Engineer: The target is the J domain of the co-chaperone DjlA from Aliivibrio fischeri: DAYNLLGISEDADPKTIKRAHRKLMNEHHPDKLVAKGLPPEMMNMAKEKAQEIQAAYDLIKKEKGIK

The starting nanobody, numbered sequentially along its chain: QVQLQESGGGLVQAGGSLRLSCAASGSISGAFFMGWYRQAPGKEREFVAGIVWDGRLLYADSVKGRFTISRDNAKNTVYLQMNSLKPEDTAVYYCAVFIPKNPRLRGFPGNLYAYWGQGTQVTVSS

Backbone model:
Amino acid sequence: DAYNLLGISEDADPKTIKRAHRKLMNEHHPDKLVAKGLPPEMMNMAKEKAQEIQAAYDLIKKEKGIK
Amino acid sequence: QVQLQESGGGLVQAGGSLRLSCAASGSISGAFFMGWYRQAPGKEREFVAGIVWDGRLLYADSVKGRFTISRDNAKNTVYLQMNSLKPEDTAVYYCAVFIPKNPRLRGFPGNLYAYWGQGTQVTVSS
Repeated sequence: DAYNLLGISEDADPKTIKRAHRKLMNEHHPDKLVAKGLPPEMMNMAKEKAQEIQAAYDLIKKEKGIK
Repeated sequence: QVQLQESGGGLVQAGGSLRLSCAASGSISGAFFMGWYRQAPGKEREFVAGIVWDGRLLYADSVKGRFTISRDNAKNTVYLQMNSLKPEDTAVYYCAVFIPKNPRLRGFPGNLYAYWGQGTQVTVSS
């Protein structure tokens, strides 16, 4: 579910939720993936997964009433 | 913690074959990505072949049709079968394994520990 994807409790406060989202989005930035040594052929997968992270965050924001 | 040990390198004549092995100190069955890279003197390290968590095999164009990557989960080992070797394949070959920090995020490339071996020399003589 969305909370498990972000690695946070269902009881997490908005600050924790926003921080988890920012951390995961930053970790999926192309510069970070290249620095780890992942081949460039993996960049489309990274984009797809970043979209999944964003979708999870958007769902949690709606459920929790976060702006 | 995963430690990687490459073996199987050596000197071989052009047209010959070698099989590289990469033994891992822990389970690699849950890895996001594992593969082989190489670095020739004076050049940047380049990707050679890899196995994605979903089973897809990736190969650099320069090795397609000649190299085959495989794995043996029971032995925690990744292999690179190198056929039809050319002098241009001369390099130090490195194994890499990328392990999820959170097993529930296995398919997410930003959630990984990266482990690298120390390399094995492959020299292809004409």

Analyst: All structures and binding effects here are inferred by computation, not observed.

Engineer: The first round is K101Y, in the binder's CDR3, where the lysine sits near the like charge of target K36. Does binding get better or worse?

Analyst: Worse, by prediction, with no reliable placement on the target. Removing a repulsion ought to help, so the contacts don't explain this.

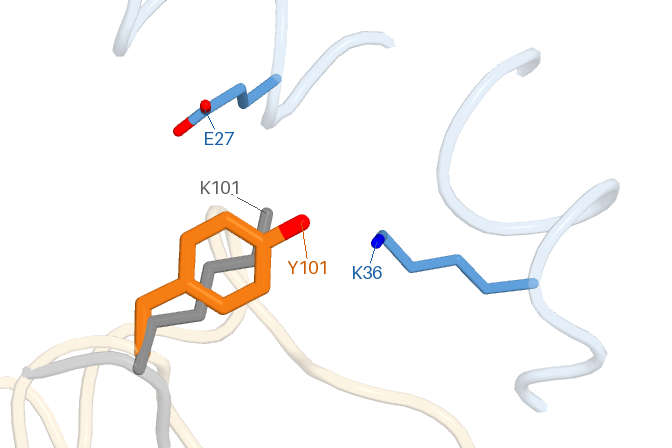
K101Y overlaid on the parent's pose near E27 and K36, with old side chains gray, new ones orange and target residues blue. Throughout, dashed lines are the polar contacts of just the one model drawn; some don't hold up in repeat predictions, and the text doesn't count them.

Engineer: I can only budget for improvements. Does G110S qualify? This CDR3 glycine grazes target E27, H28 and L33.

Analyst: It doesn't; predicted binding drops, and the pose is uncertain. The loop may need glycine's backbone freedom here.

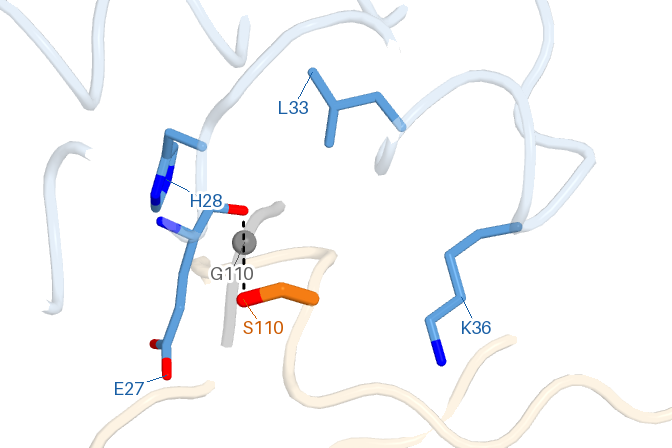
G110S with target E27, H28, L33 and K36.

Engineer: Where does F32M/R104L/L105F/L112V stand against the parent? F32, in CDR1, rests on target M42 and M45. In CDR3, R104 brushes target N4, L105 brushes L5 and L24, and L112 meets L38 while its backbone hydrogen-bonds to K36.

Analyst: Behind it in predicted binding, without a dependable pose. Reshaping several hydrophobic side chains may spoil the fit, but none can be singled out.

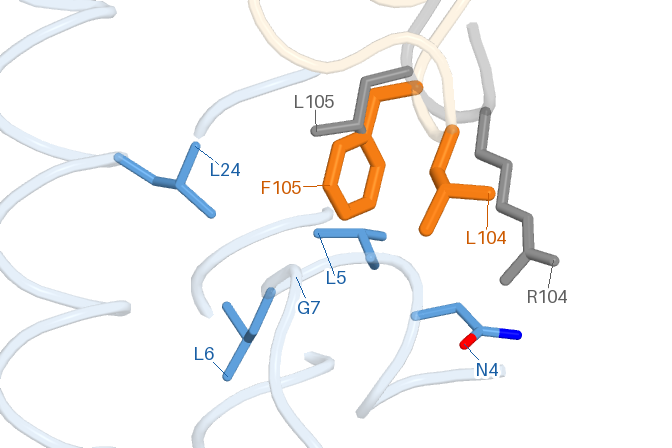
L105F and R104L overlaid near target N4, L5 and L24.

Engineer: Is L112M alone, at that contact with target K36 and L38, better or worse?

Analyst: Predicted to be worse, with no trustworthy placement. Methionine keeps the backbone and the hydrophobicity, so leucine's branched shape may matter.

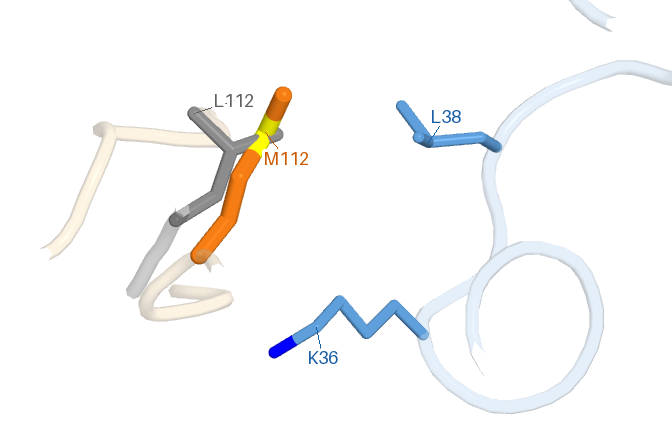
L112M overlaid near target K36 and L38.

Engineer: Does L105E earn a place? The leucine lightly touches target L5 and L24.

Analyst: No, expected binding falls and the pose is unresolved. A carboxylate probably sheds water at a cost those leucines cannot repay.

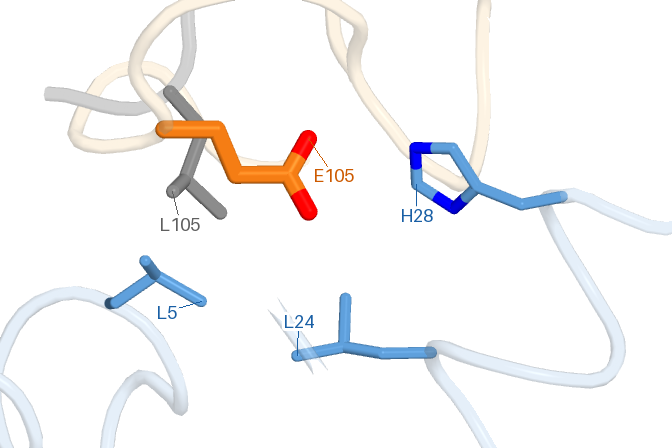
L105E overlaid near target L5, L24 and H28.

Engineer: How does F33Q/F98V/F108M/L112D compare? F33, in CDR1, covers target L38, P39 and M42. In CDR3, F98 and L112 meet target K36 and L38, and F108 lies against L5, H28, K49 and I53.

Analyst: It trails the parent in the predictions and finds no convincing pose. Losing the rings and adding a charge plausibly strips too much nonpolar surface.

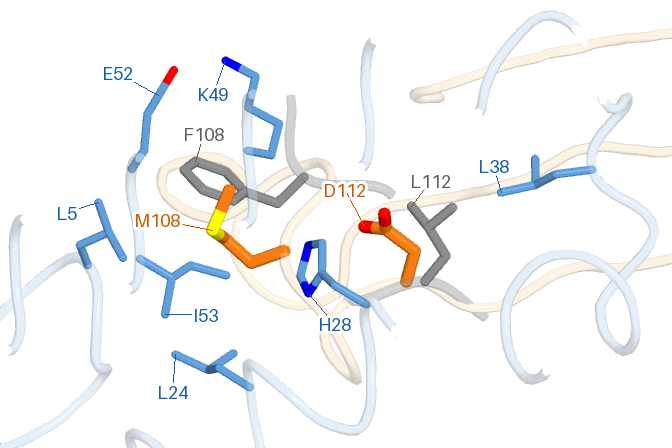
F108M and L112D overlaid near target L5, H28, L38, K49 and I53.

Engineer: Which way does N111G move binding? This CDR3 asparagine just reaches target H28.

Analyst: Far upward, by prediction, and it becomes the parent. G111 only skims target E27, but neighboring G110 now makes a backbone hydrogen bond to target H28. Glycine may let the loop settle closer.

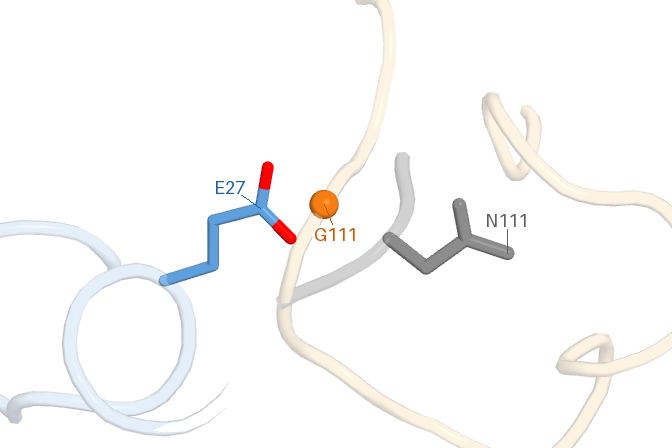
N111G with target E27.

Engineer: Does F32L/P109D/G111S/L112D make the cut? Besides the contacts described for F32, G111 and L112, it affects CDR3's P109, nestled among target H28, L33, M45, A46 and K49.

Analyst: No, predicted binding falls sharply, with no credible placement. Aspartate probably suits the proline's largely nonpolar niche poorly, though the other substitutions could contribute.

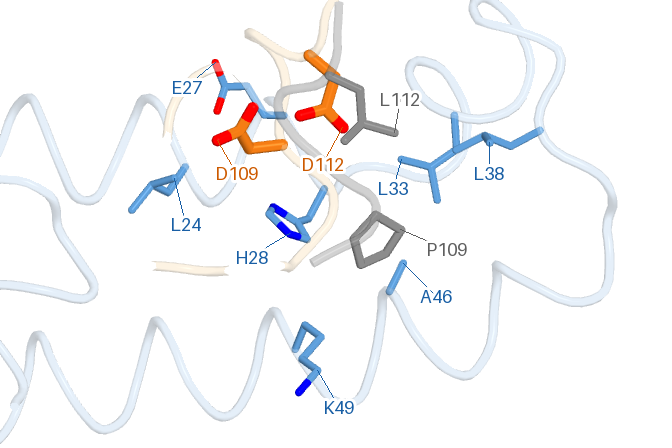
P109D and L112D overlaid near target H28, L33, L38, A46 and K49.

Engineer: Where does F32R/F33W/P109Q/G110S land? The phenylalanines cover target L38, P39, M42 and M45, P109 fills its niche, and G110 bonds to target H28.

Analyst: Far behind the parent in modelled binding, and its position is unclear. G110S already hurt alone, and polar residues at 32 and 109 may compound that.

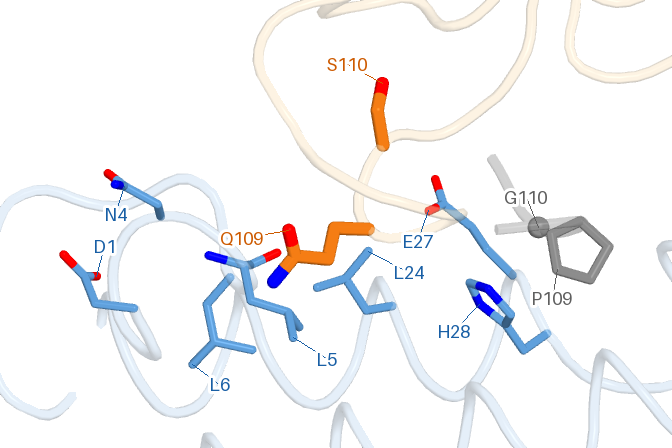
P109Q and G110S overlaid near target L24, E27 and H28.

Engineer: Is R104A better or worse? The arginine now leans on target N4.

Analyst: Much worse, the predictions say, with no settled pose. That modest contact hardly explains such a loss in this parent.

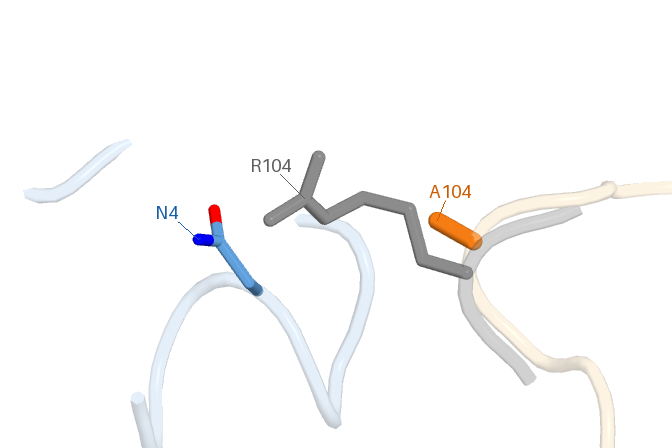
R104A with target N4.

Engineer: Would L58F/R104S/F108M/G110D qualify? L58, in CDR2, contacts target E41. R104 touches target N4, F108 occupies the patch around L5 and I53, and G110 bonds to H28.

Analyst: It wouldn't; computed binding drops steeply and the pose is unreliable. Aspartate at 110 could crowd the loop and repel target E27, but it isn't isolated here.

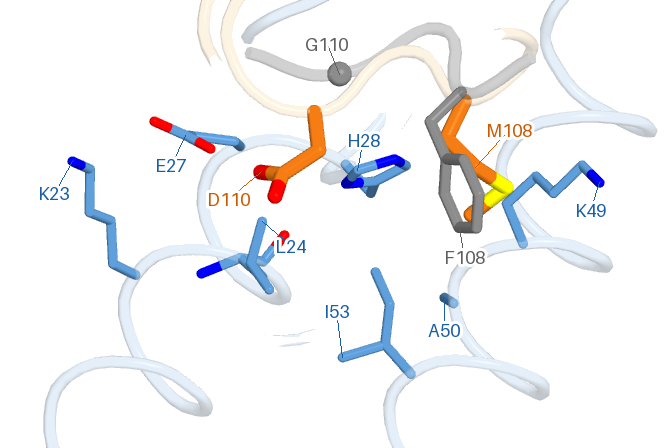
F108M and G110D overlaid near target E27, H28, K49 and I53.

Engineer: How does G107W rank? This CDR3 glycine has only glancing contact with target M45 and K49.

Analyst: Far below the parent in predicted binding, with no clear placement. The loop may lack room for a large side chain, or need glycine to bend.

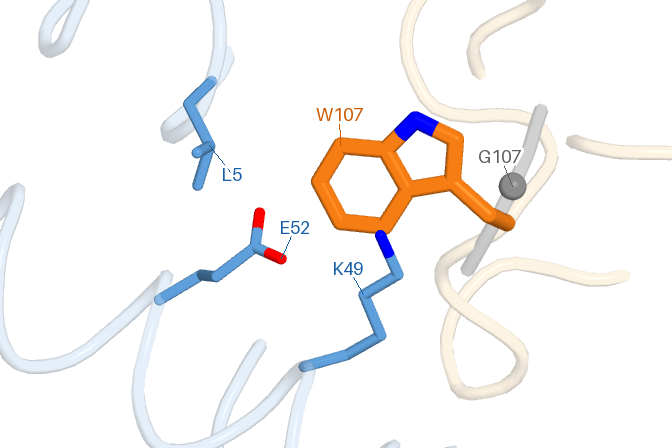
G107W overlaid near target L5, K49 and E52.

Engineer: Does F33Y/L58N/L105F/F108S help or hurt? On the target, F33 touches L38 and P39, L58 touches E41, L105 touches L5, and F108 spans L5, H28, K49 and I53.

Analyst: It is predicted to hurt. Y33 and N58 hydrogen-bond to target E41, F105 adds target G7, and S108 bonds to H28. But position 108 loses target L5 and I53, and P109 loses L33 and K49. The new polar contacts apparently don't replace that packing.

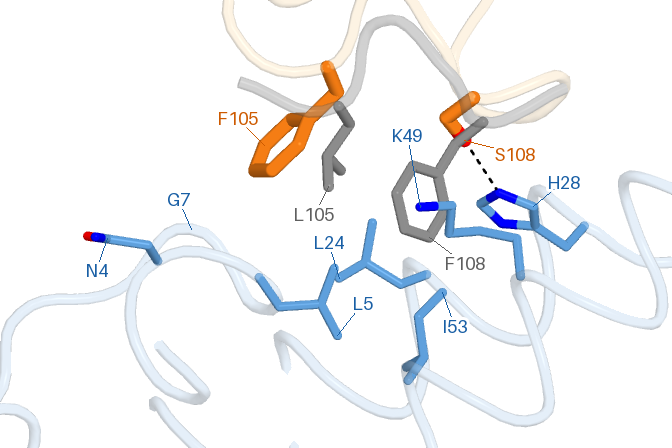
F108S and L105F with target L5, G7, H28, K49 and I53.

Engineer: Is R56V/P109F/G110R/L112W worth the budget? R56, in CDR2, grazes target M45, P109 sits in its niche, and the G110 and L112 backbones bond to target H28 and K36.

Analyst: No, expected binding is far lower. V56 makes no lasting contact, F109 shifts toward target L38 and M42, R110 forms a salt bridge with E27, and W112 covers L33, K36 and L38. Both backbone bonds vanish, as does framework Y37's packing against target G37, suggesting that the bulk displaces the binder.

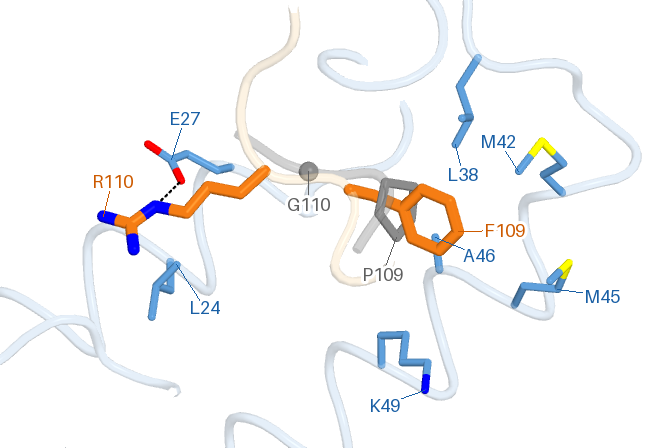
P109F and G110R with target L24, E27, L38, M42 and M45.

Engineer: Where does F98Y/R104A/F108Y/Y113D stand? F98 meets target K36 and L38, R104 meets N4, and F108 spans L5, H28, K49 and I53. Y113, also in CDR3, has no persistent contact.

Analyst: Ahead in predicted binding, so it becomes the parent. Both rings keep their packing, while Y98 adds a hydrogen bond to target K36's backbone and Y108 one to target E52. A104 still touches target N4, and D113 makes no stable contact. Binder N102 gains bonds to the backbone of target N4 and L5, though L112 leaves target L38.

The hydroxyls are a plausible cause, but no substitution can claim the credit. R104A hurt badly alone, so its effect seems to depend on context.

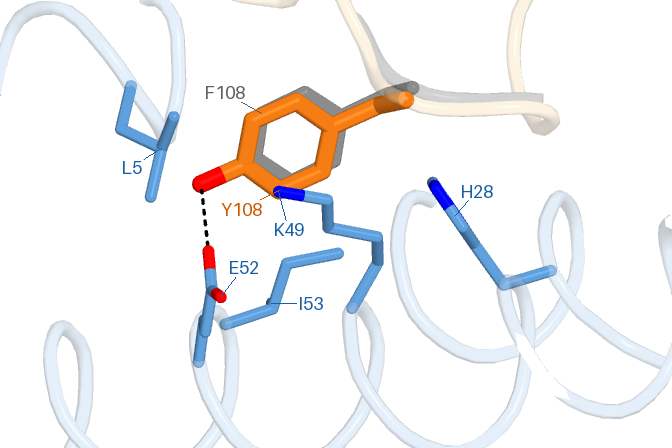
F108Y with target L5, H28, K49, E52 and I53.

Engineer: Is G110D better or worse? The glycine's backbone still bonds to target H28.

Analyst: Far worse, by prediction, and the pose becomes doubtful. Every replacement tried here appears in a weaker-ranked design, whatever its charge, which suggests a need for glycine itself.

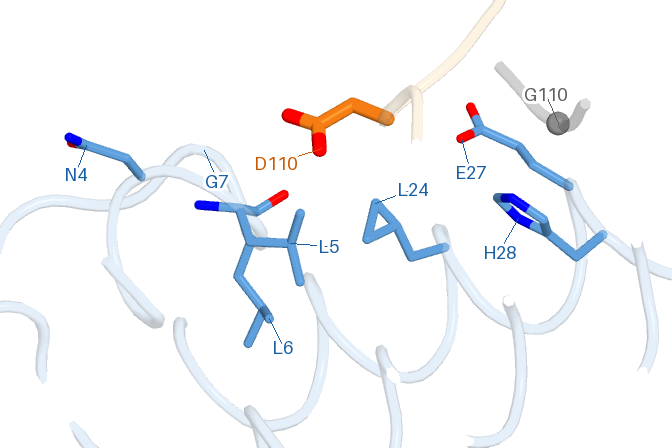
G110D overlaid near target L24, E27 and H28.

Engineer: Does G111Y qualify? The glycine only skims target E27.

Analyst: It doesn't; predicted binding plunges. Tyrosine reaches target K23, L24, E27 and H28, and Y108 gains contacts, but N102 loses its bonds to the target backbone and F33 trades target L38 for M42. As with asparagine, a side chain here may keep the loop from seating well.

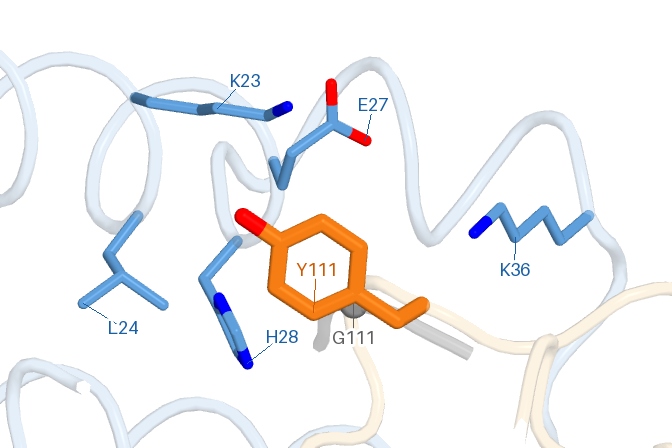
G111Y with target K23, L24, E27 and H28.

Engineer: How does Y98F/G107F/Y108L/L112A compare? Y98 and L112 bond to target K36, G107 grazes M45 and K49, and Y108 lies in its patch, bonded to E52.

Analyst: Far behind in computed binding. F98 and L108 keep their packing, A112 keeps the backbone bond, and F107 only brushes target K49. Both hydroxyl bonds disappear, along with N102's bond to target N4. That fits a role for the tyrosines, though losing G107 could also explain it.

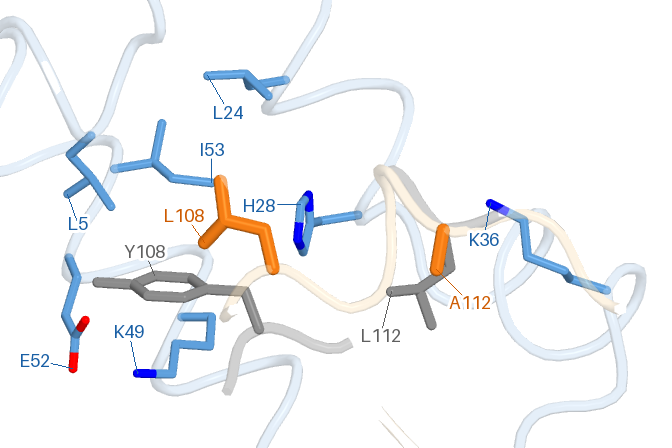
Y108L and L112A with target L5, H28, K36, E52 and I53.

Engineer: Does R56W/N102Y/G107I/P109L raise or lower binding? R56 and G107 graze target M45, N102 bonds to the backbone of target N4 and L5, and P109 fills its niche.

Analyst: It is predicted to lower it greatly, leaving no dependable pose. Added bulk and the loss of asparagine's amide may both disrupt CDR3.

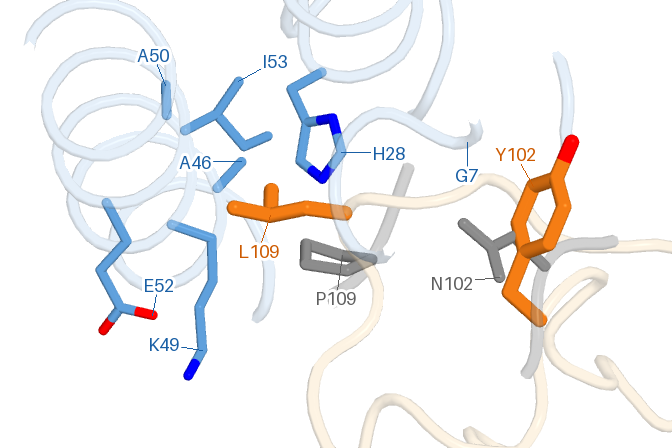
P109L and N102Y overlaid near target G7, H28, A46 and K49.

Engineer: Which design comes out best overall?

Analyst: The one carrying F98Y/R104A/F108Y/N111G/Y113D. It is predicted to bind far better than the start, with moderate confidence in its interface: QVQLQESGGGLVQAGGSLRLSCAASGSISGAFFMGWYRQAPGKEREFVAGIVWDGRLLYADSVKGRFTISRDNAKNTVYLQMNSLKPEDTAVYYCAVYIPKNPALRGYPGGLDAYWGQGTQVTVSS

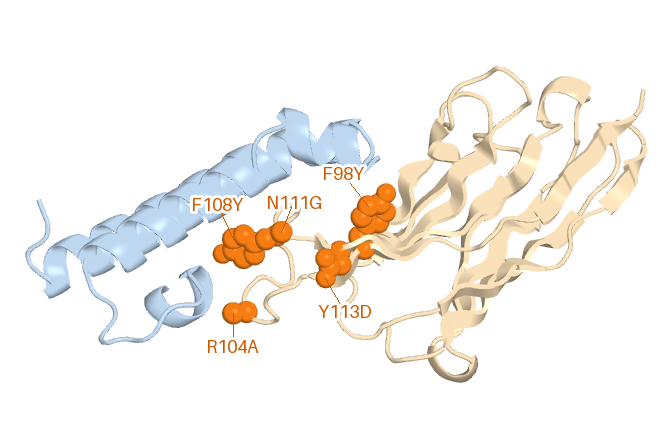
The final complex, with the target pale blue, the binder pale orange and side chains that differ from the start as orange spheres.

Engineer: So what does this target want from a binder?

Analyst: The predictions favor a closely fitted CDR3, with glycine at 111, the clearest single gain, and at 107 and 110. They favor proline at 109 against target L33 and A46, and leucines at 105 and 112. Tyrosines at 98 and 108 combine packing with hydrogen bonds to target K36 and E52, while N102 bonds to the backbone of target N4 and L5, although those benefits were never isolated.

Outside CDR3, the modelled interface uses aromatic F32, F33, Y37 and F47 over target G37, L38, P39, M42 and M45, with L58 against E41. The predictions argue against side chains at those CDR3 glycines, charge at the nonpolar contacts, and extra contacts bought at the expense of existing packing and backbone hydrogen bonds.